# Exploring a nanobody's interface with an HxlR-type domain

The starting design was a 123-residue nanobody (VHH) set against the helices and strands of its target, an HTH hxlR-type domain-containing protein from unclassified Theionarchaea. All structures here were computed, so read every effect on binding as a prediction rather than a measurement.

Target sequence: MPKIKRELEYRFLYTLGLKGTIRILKFLKKHGKGQYKDLLELDLIVSTLNDRVRTLIKMGLISHNITLIEKREEWYTLTKKGKKVLNLVLKLEKVIKEQ

Starting nanobody: EVQLVESGGGVVQPGGSLRLSCAASGFDDYFYAMYWYRQAAGIERELIASIQIGGSTKYVDSVKGRFTISRDNSENTMYLQMNSLRAEDTGLYYCTAIELQLHGGMSRYRIYWGQGTLVTVSS

Modelled complex:
């Protein structure tokens, strides 16, 4: 017999709701950018942080940036899409919390 | 073994178009950003365009509106569509890939360069 797998109608909402996802987006909005070491301070276990960073990059919500030629630096920023998504999440949260 | 192979360079008249390709092979992980650099004779390489795996793109001002970077993740191939070409676009065009590796509490990356493909814009 084939296995029956439960499907989520809004998998993107499930993904956005995973521990650390919105926390990373809020950090990058507040500070403009962040290095990997800064993200390690967000009170997430390392494997969770790494999974969230990978997911957010694949969704196009954050960007990994690097300089290649003189001084090697790397940092993360919100993309234009990431800013829009975070703003919508915050508006949704506000509406849900209204009396 | 990781390899990047550029193609699509050639000779074209001013105002013409070319489409460059960069085929990537040997990656165990598809988690990487890709870049186009160009180098004119006697000048240092310059970054001209980038694309993240999630589709976010950036361009230097000199190519905005004329060049379009795109990516086919199913074939690990990046493209640079070059329109309205000018004499100053002449040079070697290099593909670069940066593989991001997150392991333990460490962030590492590897940089891979292609051999380059020549673009000549002349009357």
């Amino acid at each position: 017999m084939p296995k029956i797998k439960r499907e989520l109608e809004y998998r993107f909402l499930y993904t956005l709701g995973l521990k650390g996802t919105i926390r990373i987006l809020k950090f990058l909005k507040k500070h403009g950018k962040g290095q990997y070491k800064d993200l390690l301070e967000l009170d997430l276990i390392v494997s969770t942080l790494n999974d969230r960073v990978r997911t957010l990059i694949k969704m196009g919500l954050i960007s990994h940036n690097i300089t290649l030629i003189e001084k090697r630096e790397e940092w993360y920023t919100l993309t234009k899409k990431g800013k829009k998504v975070l703003n919508l999440v915050l508006k949704l949260e506000k509406v849900i919390k209204e009396q | 073994e990781v390899q990047l192979v550029e193609s699509g360079g050639g000779v074209v008249q001013p105002g013409g178009s070319l489409r460059l390709s960069c085929a990537a092979s040997g990656f165990d992980d598809y988690f990487y950003a890709m870049y186009w650099y160009r180098q004119a004779a006697g000048i240092e390489r310059e970054l001209i365009a980038s694309i993240q795996i999630g589709g976010s793109t950036k361009y230097v001002d000199s190519v905005k509106g004329r060049f379009t970077i795109s990516r086919d993740n199913s074939e690990n191939t990046m493209y640079l569509q070059m329109n309205s070409l000018r004499a100053e676009d002449t040079g070697l065009y290099y593909c670069t890939a940066i593989e991001l590796q997150l392991h333990g509490g460490m962030s590492r990356y590897r940089i891979y360069w292609g051999q380059g493909t020549l673009v000549t814009v002349s009357s």

Numbering runs sequentially along each chain, not by an antibody scheme, and all substitutions are in the binder.

On the helical side, F31 in CDR1 and I53 in CDR2 lay against target I57 and K58, with F31 also reaching R54. In CDR3, L102 nestled among target Y36, N50, V53 and R54, while binder S107 hydrogen-bonded to target E74.

Along the strands and adjoining loop, binder Q52 hydrogen-bonded to the backbone of target H64, and the binder's own K58 to target N65. Binder Y37, I98, L100, Y109 and I111 together covered target H64, I66, L68, R72 and E74. Each step was built on, and compared with, the current lead: the best design up to that point.

## Step 1: Positions 96, 104 and 107

T96D, G104R and S107A, all in CDR3, ranked worse than the starting design. T96 had only grazed target L68, and G104 target V46 and N50. Alanine lacks the hydroxyl that S107 offered target E74, a plausible cost, but the variant's placement was too uncertain to confirm this.

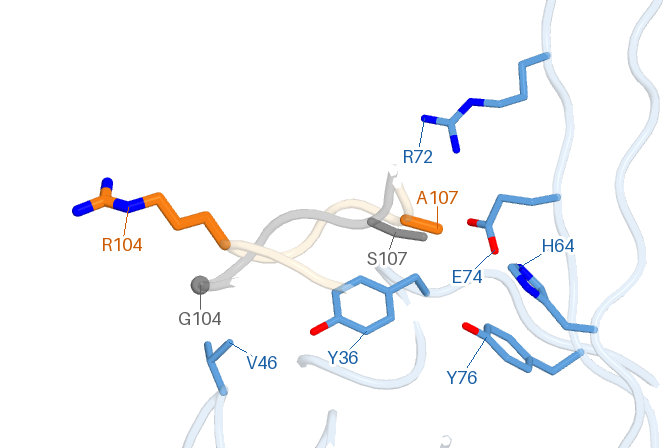
S107A and G104R near target Y36, V46 and E74, with old side chains in gray, new ones in orange and target residues in blue. Only one of the repeated predictions is pictured each time, with dashes for its possible hydrogen bonds; some don't hold up in repeat predictions, and the text doesn't count them.

## Step 2: Positions 54, 56 and 111

The calculation disfavored G54D and S56D in CDR2 combined with I111R in CDR3. The aspartates replaced small residues lying loosely beside target G60 and S63, while arginine replaced a nonpolar partner of target L68. No reliable pose emerged, so the cost of putting charge beside that leucine remained a conjecture.

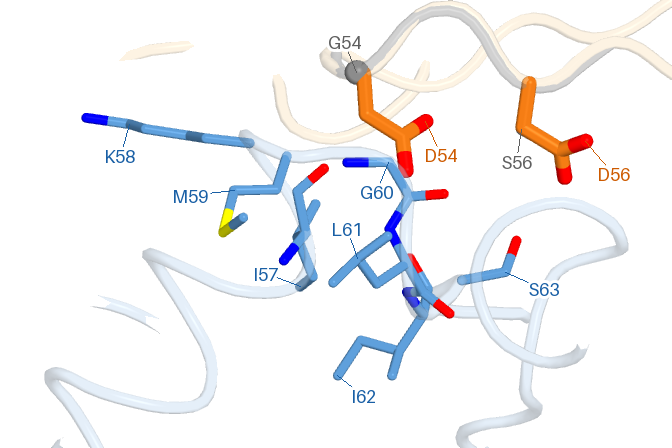
G54D and S56D laid onto the earlier design's pose, beside target I57 through S63.

## Step 3: Positions 53, 54 and 107

With I53F, G54N and S107L, the design ranked worse. The CDR2 substitutions added bulk where the binder had met target I57 and K58, and leucine could not preserve serine's hydrogen bond to target E74. Either might have mattered, but the model did not settle on a trustworthy arrangement.

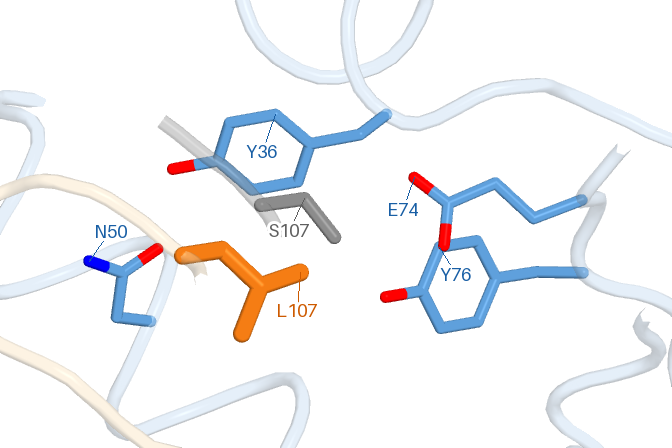
S107L with target Y36, N50, E74 and Y76.

## Step 4: Positions 107, 109 and 111

The CDR3 substitutions S107V, Y109R and I111Y were disfavored. Y109 had rested against target I66, R72 and E74. Arginine there might attract E74, but it would also sacrifice the ring and bring like charge near R72. The new contacts could not be assigned with confidence.

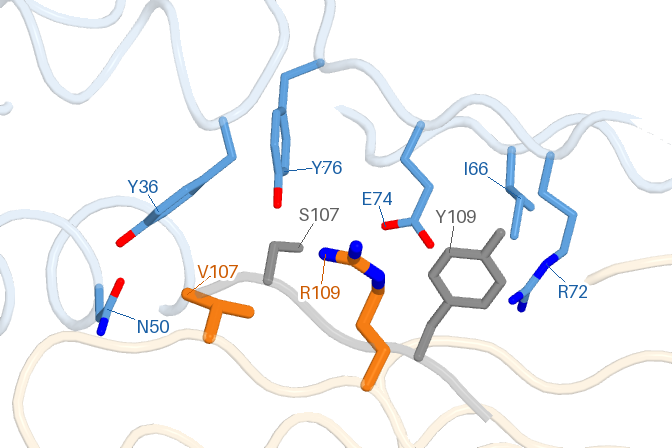
Y109R and S107V near target Y36, I66, R72 and E74.

## Step 5: Positions 54, 96 and 105

Combining G54W, T96I and G105L gave a worse ranking. All three original residues had made only glancing contact, G54 near target I57, K58 and G60, T96 near L68, and G105 near Y36, L40 and V46. Larger hydrophobic groups yielded no dependable pose. Crowding or lost glycine flexibility might have contributed.

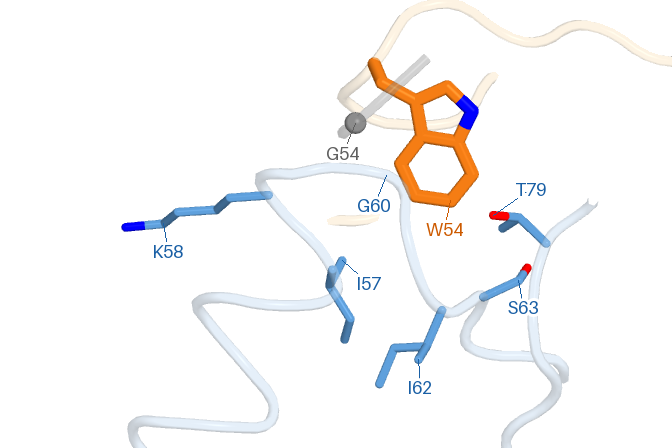
G54W beside target I57, K58, G60, S63 and T79.

## Step 6: Positions 35, 102 and 107

Y35I in CDR1, with L102G and S107N in CDR3, ranked worse, leaving the starting design as the current lead. Y35 had merely brushed target I66, whereas L102 had fitted among target Y36, N50, V53 and R54. Removing that side chain was a likely liability, though asparagine also altered the partner of target E74, and the bound arrangement was unresolved.

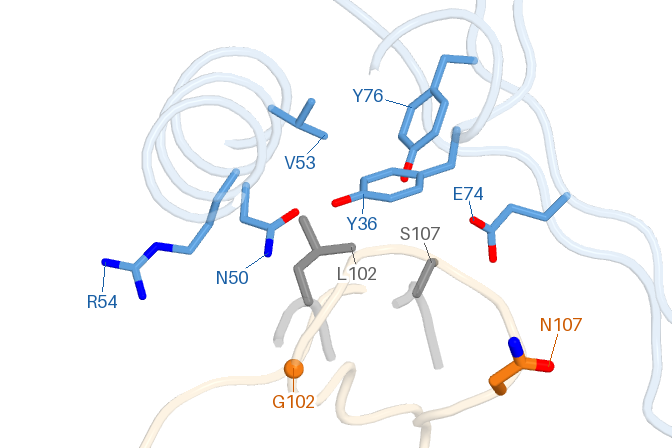
L102G and S107N with target Y36, N50, V53, R54 and E74.

## Step 7: Positions 32 and 109

Y32T in CDR1 and Y109F in CDR3 ranked far better, and both were carried forward. Y32 had made no consistent contact, but the smaller threonine packed against target I57 and hydrogen-bonded to H64. Its methyl and hydroxyl groups seemed well matched to that mixed surface.

F109 kept the contacts with target I66, R72 and E74, reached H64, and formed a backbone hydrogen bond to R72. Binder F31 meanwhile left target R54 and I57, suggesting that CDR1 had rearranged. Neither substitution was tested alone, so the gain belonged to the pair.

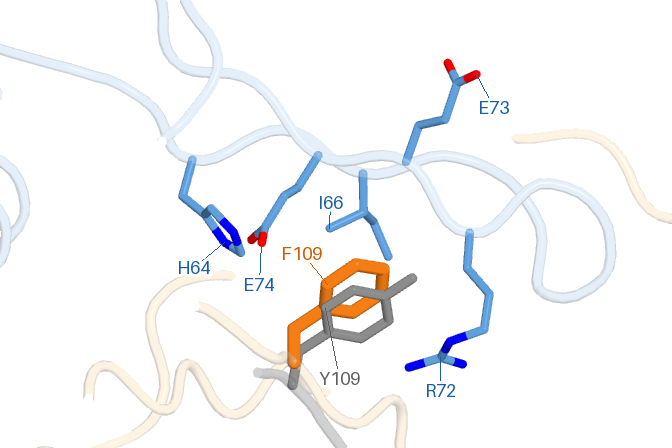
Y109F among target H64, I66, R72, E73 and E74.

## Step 8: Positions 33, 108 and 110

The calculation favored A33I, R108S and R110D, which all joined the current lead. In CDR1, alanine had scarcely reached target H64, while isoleucine packed against both H64 and I66, plausibly filling spare room over the strand. CDR3 positions 108 and 110 stayed peripheral, although reducing positive charge near target R72 may have helped. Elsewhere, binder I53 regained packing against target K58, and binder I111 reached target R72.

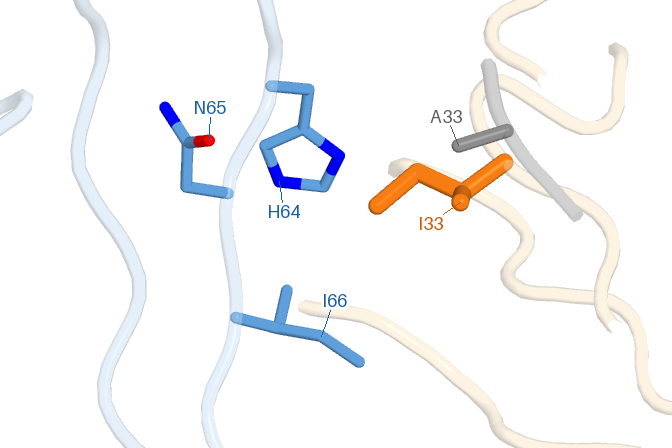
A33I beside target H64, N65 and I66.

## Step 9: Positions 30, 53 and 106

A variant carrying Y30L, I53Y and M106R ranked better and became the current lead. In CDR1, Y30 had lain against target R54 and K58, whereas leucine met I57 and K58, finding a nonpolar partner. Neighboring binder D29 gained a salt bridge with target R54.

Y53 retained the packing on target I57 and K58, and R106, like methionine, only skimmed target Y36. The CDR1 contacts offered a reasonable explanation, though no substitution was isolated.

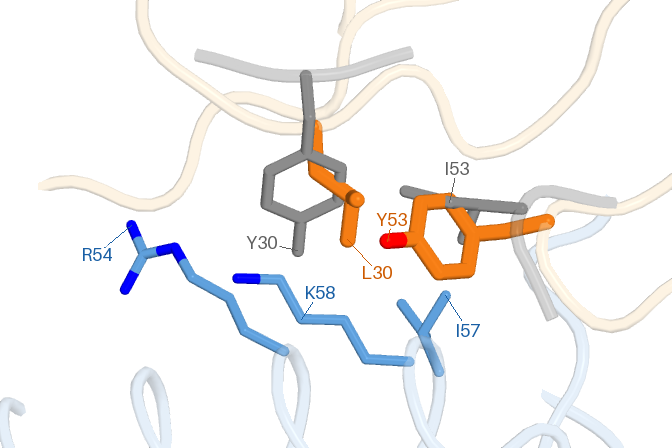
Y30L and I53Y with target R54, I57 and K58.

## Step 10: Positions 30, 98 and 111

L30F, I98P and I111R ranked far worse. Each replaced an aliphatic contact: L30 with target I57 and K58, I98 with target I66, and I111 with target L68 and R72. Proline might have distorted CDR3 and arginine might have repelled R72, but there was no credible pose against which to check either idea.

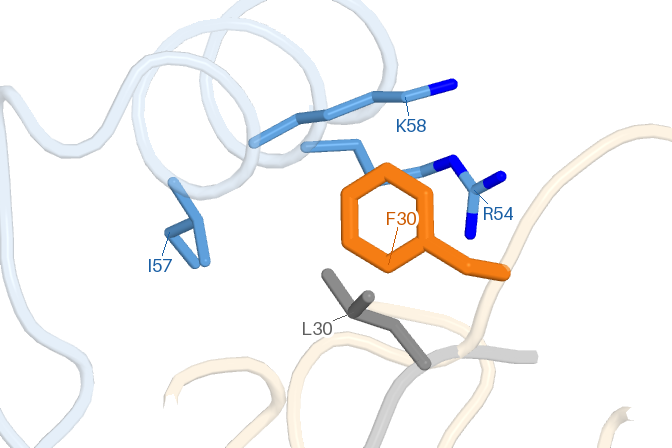
L30F near target R54, I57 and K58.

## Step 11: Positions 33, 100 and 111

Together, I33L, L100P and I111V were strongly disfavored. L33 still packed against target H64 and I66 and added N65. However, P100 only grazed target H64, where leucine had packed, and the shorter V111 kept target L68 but lost R72. Binder L30 also left target I57. Thinner packing across the interface probably outweighed the added contact.

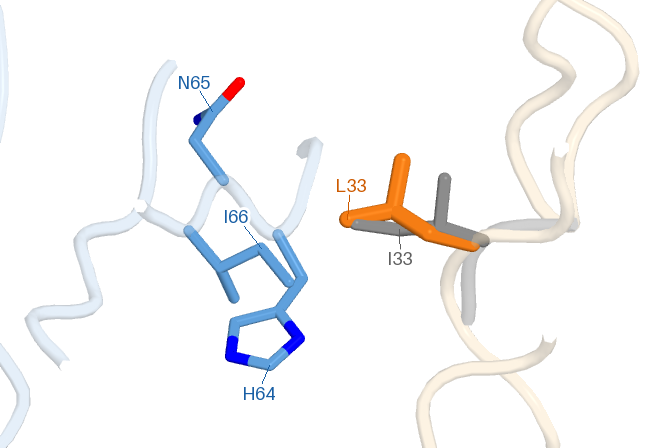
I33L alongside target H64, N65 and I66.

## Step 12: Positions 105, 106 and 111

Introducing the CDR3 aromatics G105F, R106Y and I111W made the design rank worse. F105 packed against target V46, which glycine had hardly touched, while Y106 stayed at the fringe of target Y36. W111 kept target L68 but lost R72.

Farther away, binder D29 and L30 gained packing on target R54, but L30 lost target I57 and binder Q52 lost target S63. The extra bulk appeared to trade established contacts for less useful ones.

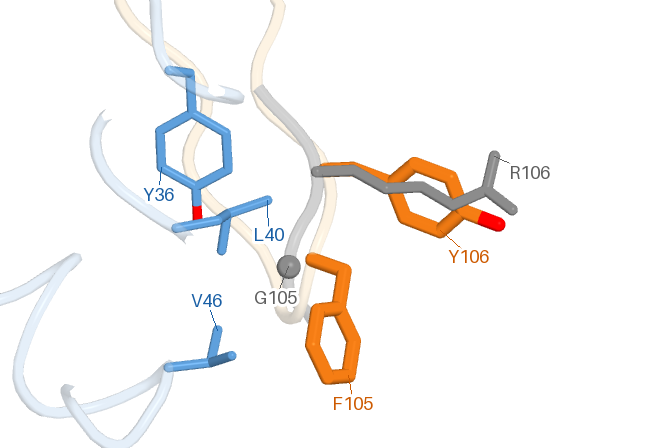
G105F and R106Y near target Y36, L40 and V46.

## Step 13: Positions 30, 32 and 53

The calculation strongly disfavored L30F, T32V and Y53I. The restored I53 still met target I57 and K58, but neither F30 nor V32 held a steady contact. Binder F31 returned to the helix, D29 lost its salt bridge to target R54, and I33 lost target I66. Valine resembles threonine in shape but lacks its hydroxyl, so losing the hydrogen bond to target H64 may have helped unsettle CDR1.

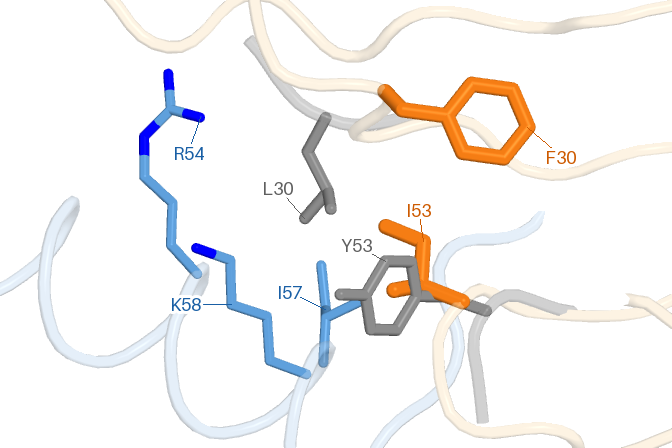
Y53I and L30F beside target R54, I57 and K58.

## Step 14: Positions 32, 100 and 109

With T32R, L100I and F109R, the ranking was far worse. Long, charged side chains replaced both the compact threonine at target I57 and H64 and the ring at target I66, R72 and E74. Isoleucine also changed the branching beside H64. Poor fit was plausible, although the variant could not be placed reliably.

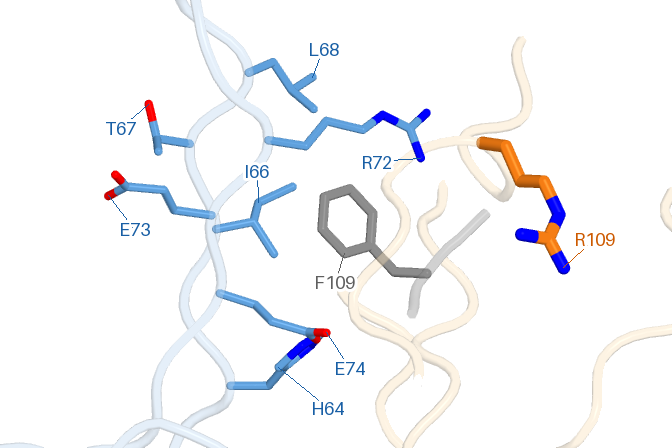
F109R laid onto the earlier design's pose, near target H64, I66, R72 and E74.

## Step 15: Positions 102 and 108

The CDR3 pair L102S and S108R ranked far worse. Serine kept packing against target R54 but lost Y36, N50, V53 and the backbone hydrogen bond to R54. The restored R108 made no lasting contact, where serine had brushed target E74.

The binder also shifted. Its D29 gained a salt bridge to target K58, Y35 a hydrogen bond to the target I66 backbone, and Y37 packing on target I69. In exchange, binder L30 and L100 lost their packing on target I57 and H64, respectively, and S107 lost its bond to target E74. This suggested that leucine had helped anchor the pose.

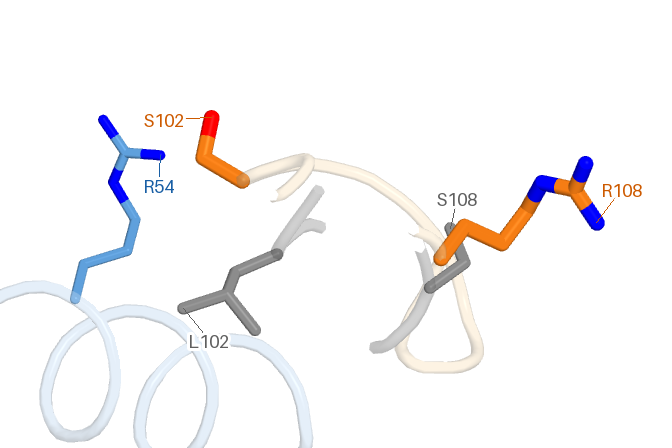
L102S and S108R with target R54, the old binder laid onto the new pose.

## Step 16: Positions 54, 101 and 103

G54E, Q101R and H103R left the ranking essentially unchanged and were not adopted. In CDR2, glutamate packed against target G60 and T79, where glycine had made little contact. Binder D29 added packing on target R54, while Q52 lost target S63. In CDR3, position 101 remained without a steady partner and 103 still only grazed target N50, perhaps explaining why charge was tolerated there.

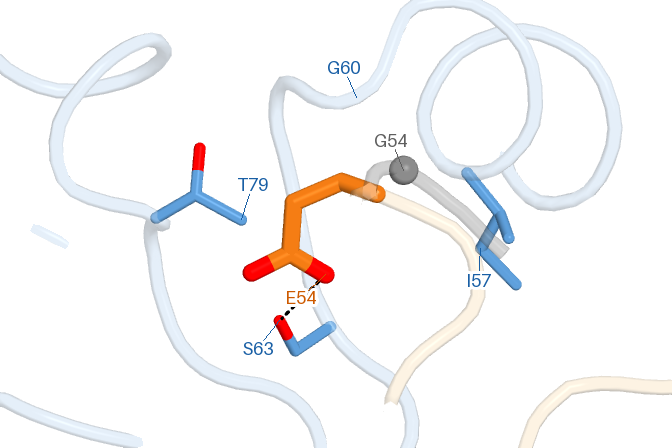
G54E among target I57, G60, S63 and T79.

## Step 17: Positions 32, 33 and 107

T32Q, I33M and S107R were strongly disfavored by the calculation. All introduced longer, more flexible side chains. These might have disrupted the short-reach hydrogen bonds of T32 and S107 to target H64 and E74, or the packing of I33 over the strand, but the modeled complex was too doubtful to tell.

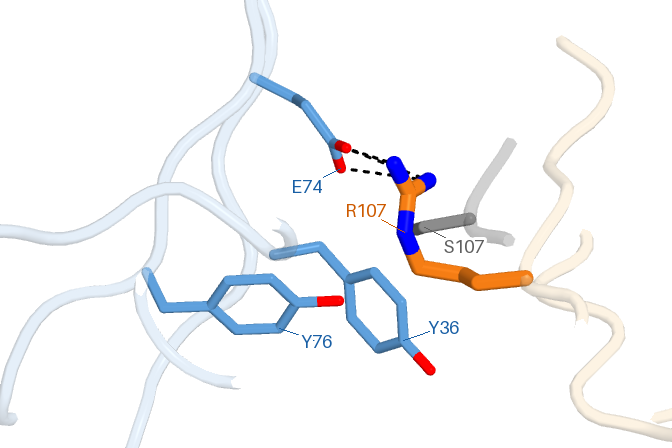
S107R near target Y36, E74 and Y76.

## Step 18: Positions 32, 102 and 107

The combination of T32Y, L102T and S107Q ranked far worse, and the current lead stood. It restored a tyrosine that had earlier lacked steady contact, put a smaller, polar residue where leucine had met target Y36 and V53, and lengthened the partner of target E74. With no convincing pose, the cause remained open.

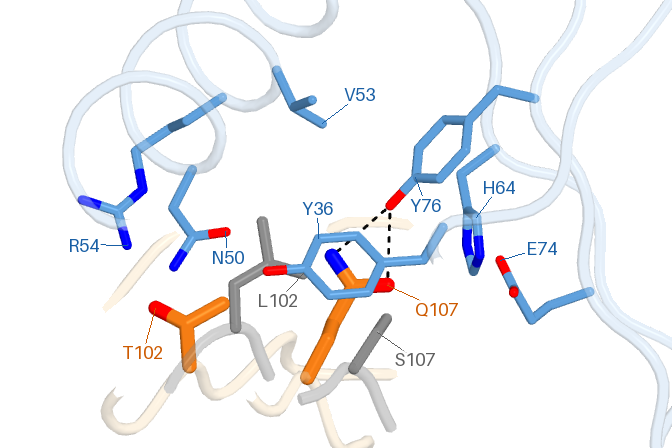
L102T and S107Q with target Y36, N50, V53, R54 and E74.

## The resulting design and the target's preferences

The best design overall came from step 9 and ranked far better than the start, with a confidently predicted interface. It carried Y32T and Y109F from step 7, A33I, R108S and R110D from step 8, and Y30L, I53Y and M106R from step 9.

Final nanobody: EVQLVESGGGVVQPGGSLRLSCAASGFDDLFTIMYWYRQAAGIERELIASIQYGGSTKYVDSVKGRFTISRDNSENTMYLQMNSLRAEDTGLYYCTAIELQLHGGRSSFDIYWGQGTLVTVSS

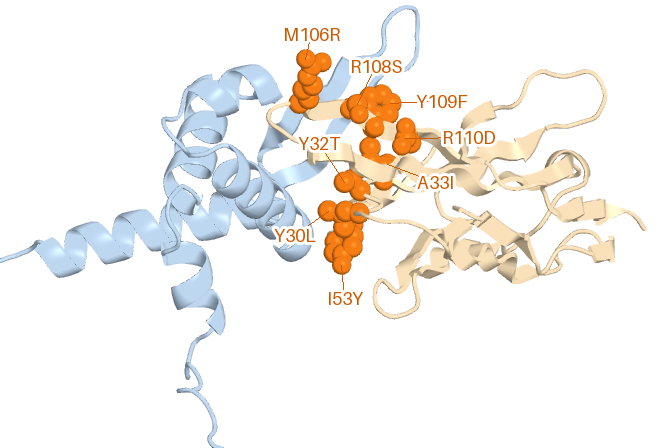
The whole final complex, with the target in pale blue, the binder in pale orange and side chains that differ from the start as orange spheres.

Against the target's helices, the predictions favored leucine at binder position 102, seated among target Y36, N50, V53 and R54. They also favored largely nonpolar cover for target I57 and K58, supplied by binder L30 and Y53, with acidic D29 facing target R54.

Along the strands and loop, the favored design used aliphatic residues at binder positions 33, 98, 100 and 111, plus a phenyl ring at 109, to cover target H64, I66, L68 and R72. Small hydroxyl-bearing T32 and S107 supplied hydrogen bonds to target H64 and E74, and binder Q52 bonded to the H64 backbone.

Because substitutions came in groups, the lessons for single positions are inferences. The predictions disfavored combinations that shrank L102, replaced T32 or S107, put proline at 98 or 100, put arginine at 109 or 111, or added hydrophobic bulk at G105. Overall, they favored closely fitted nonpolar side chains, with short polar ones where the target offered a hydrogen bond.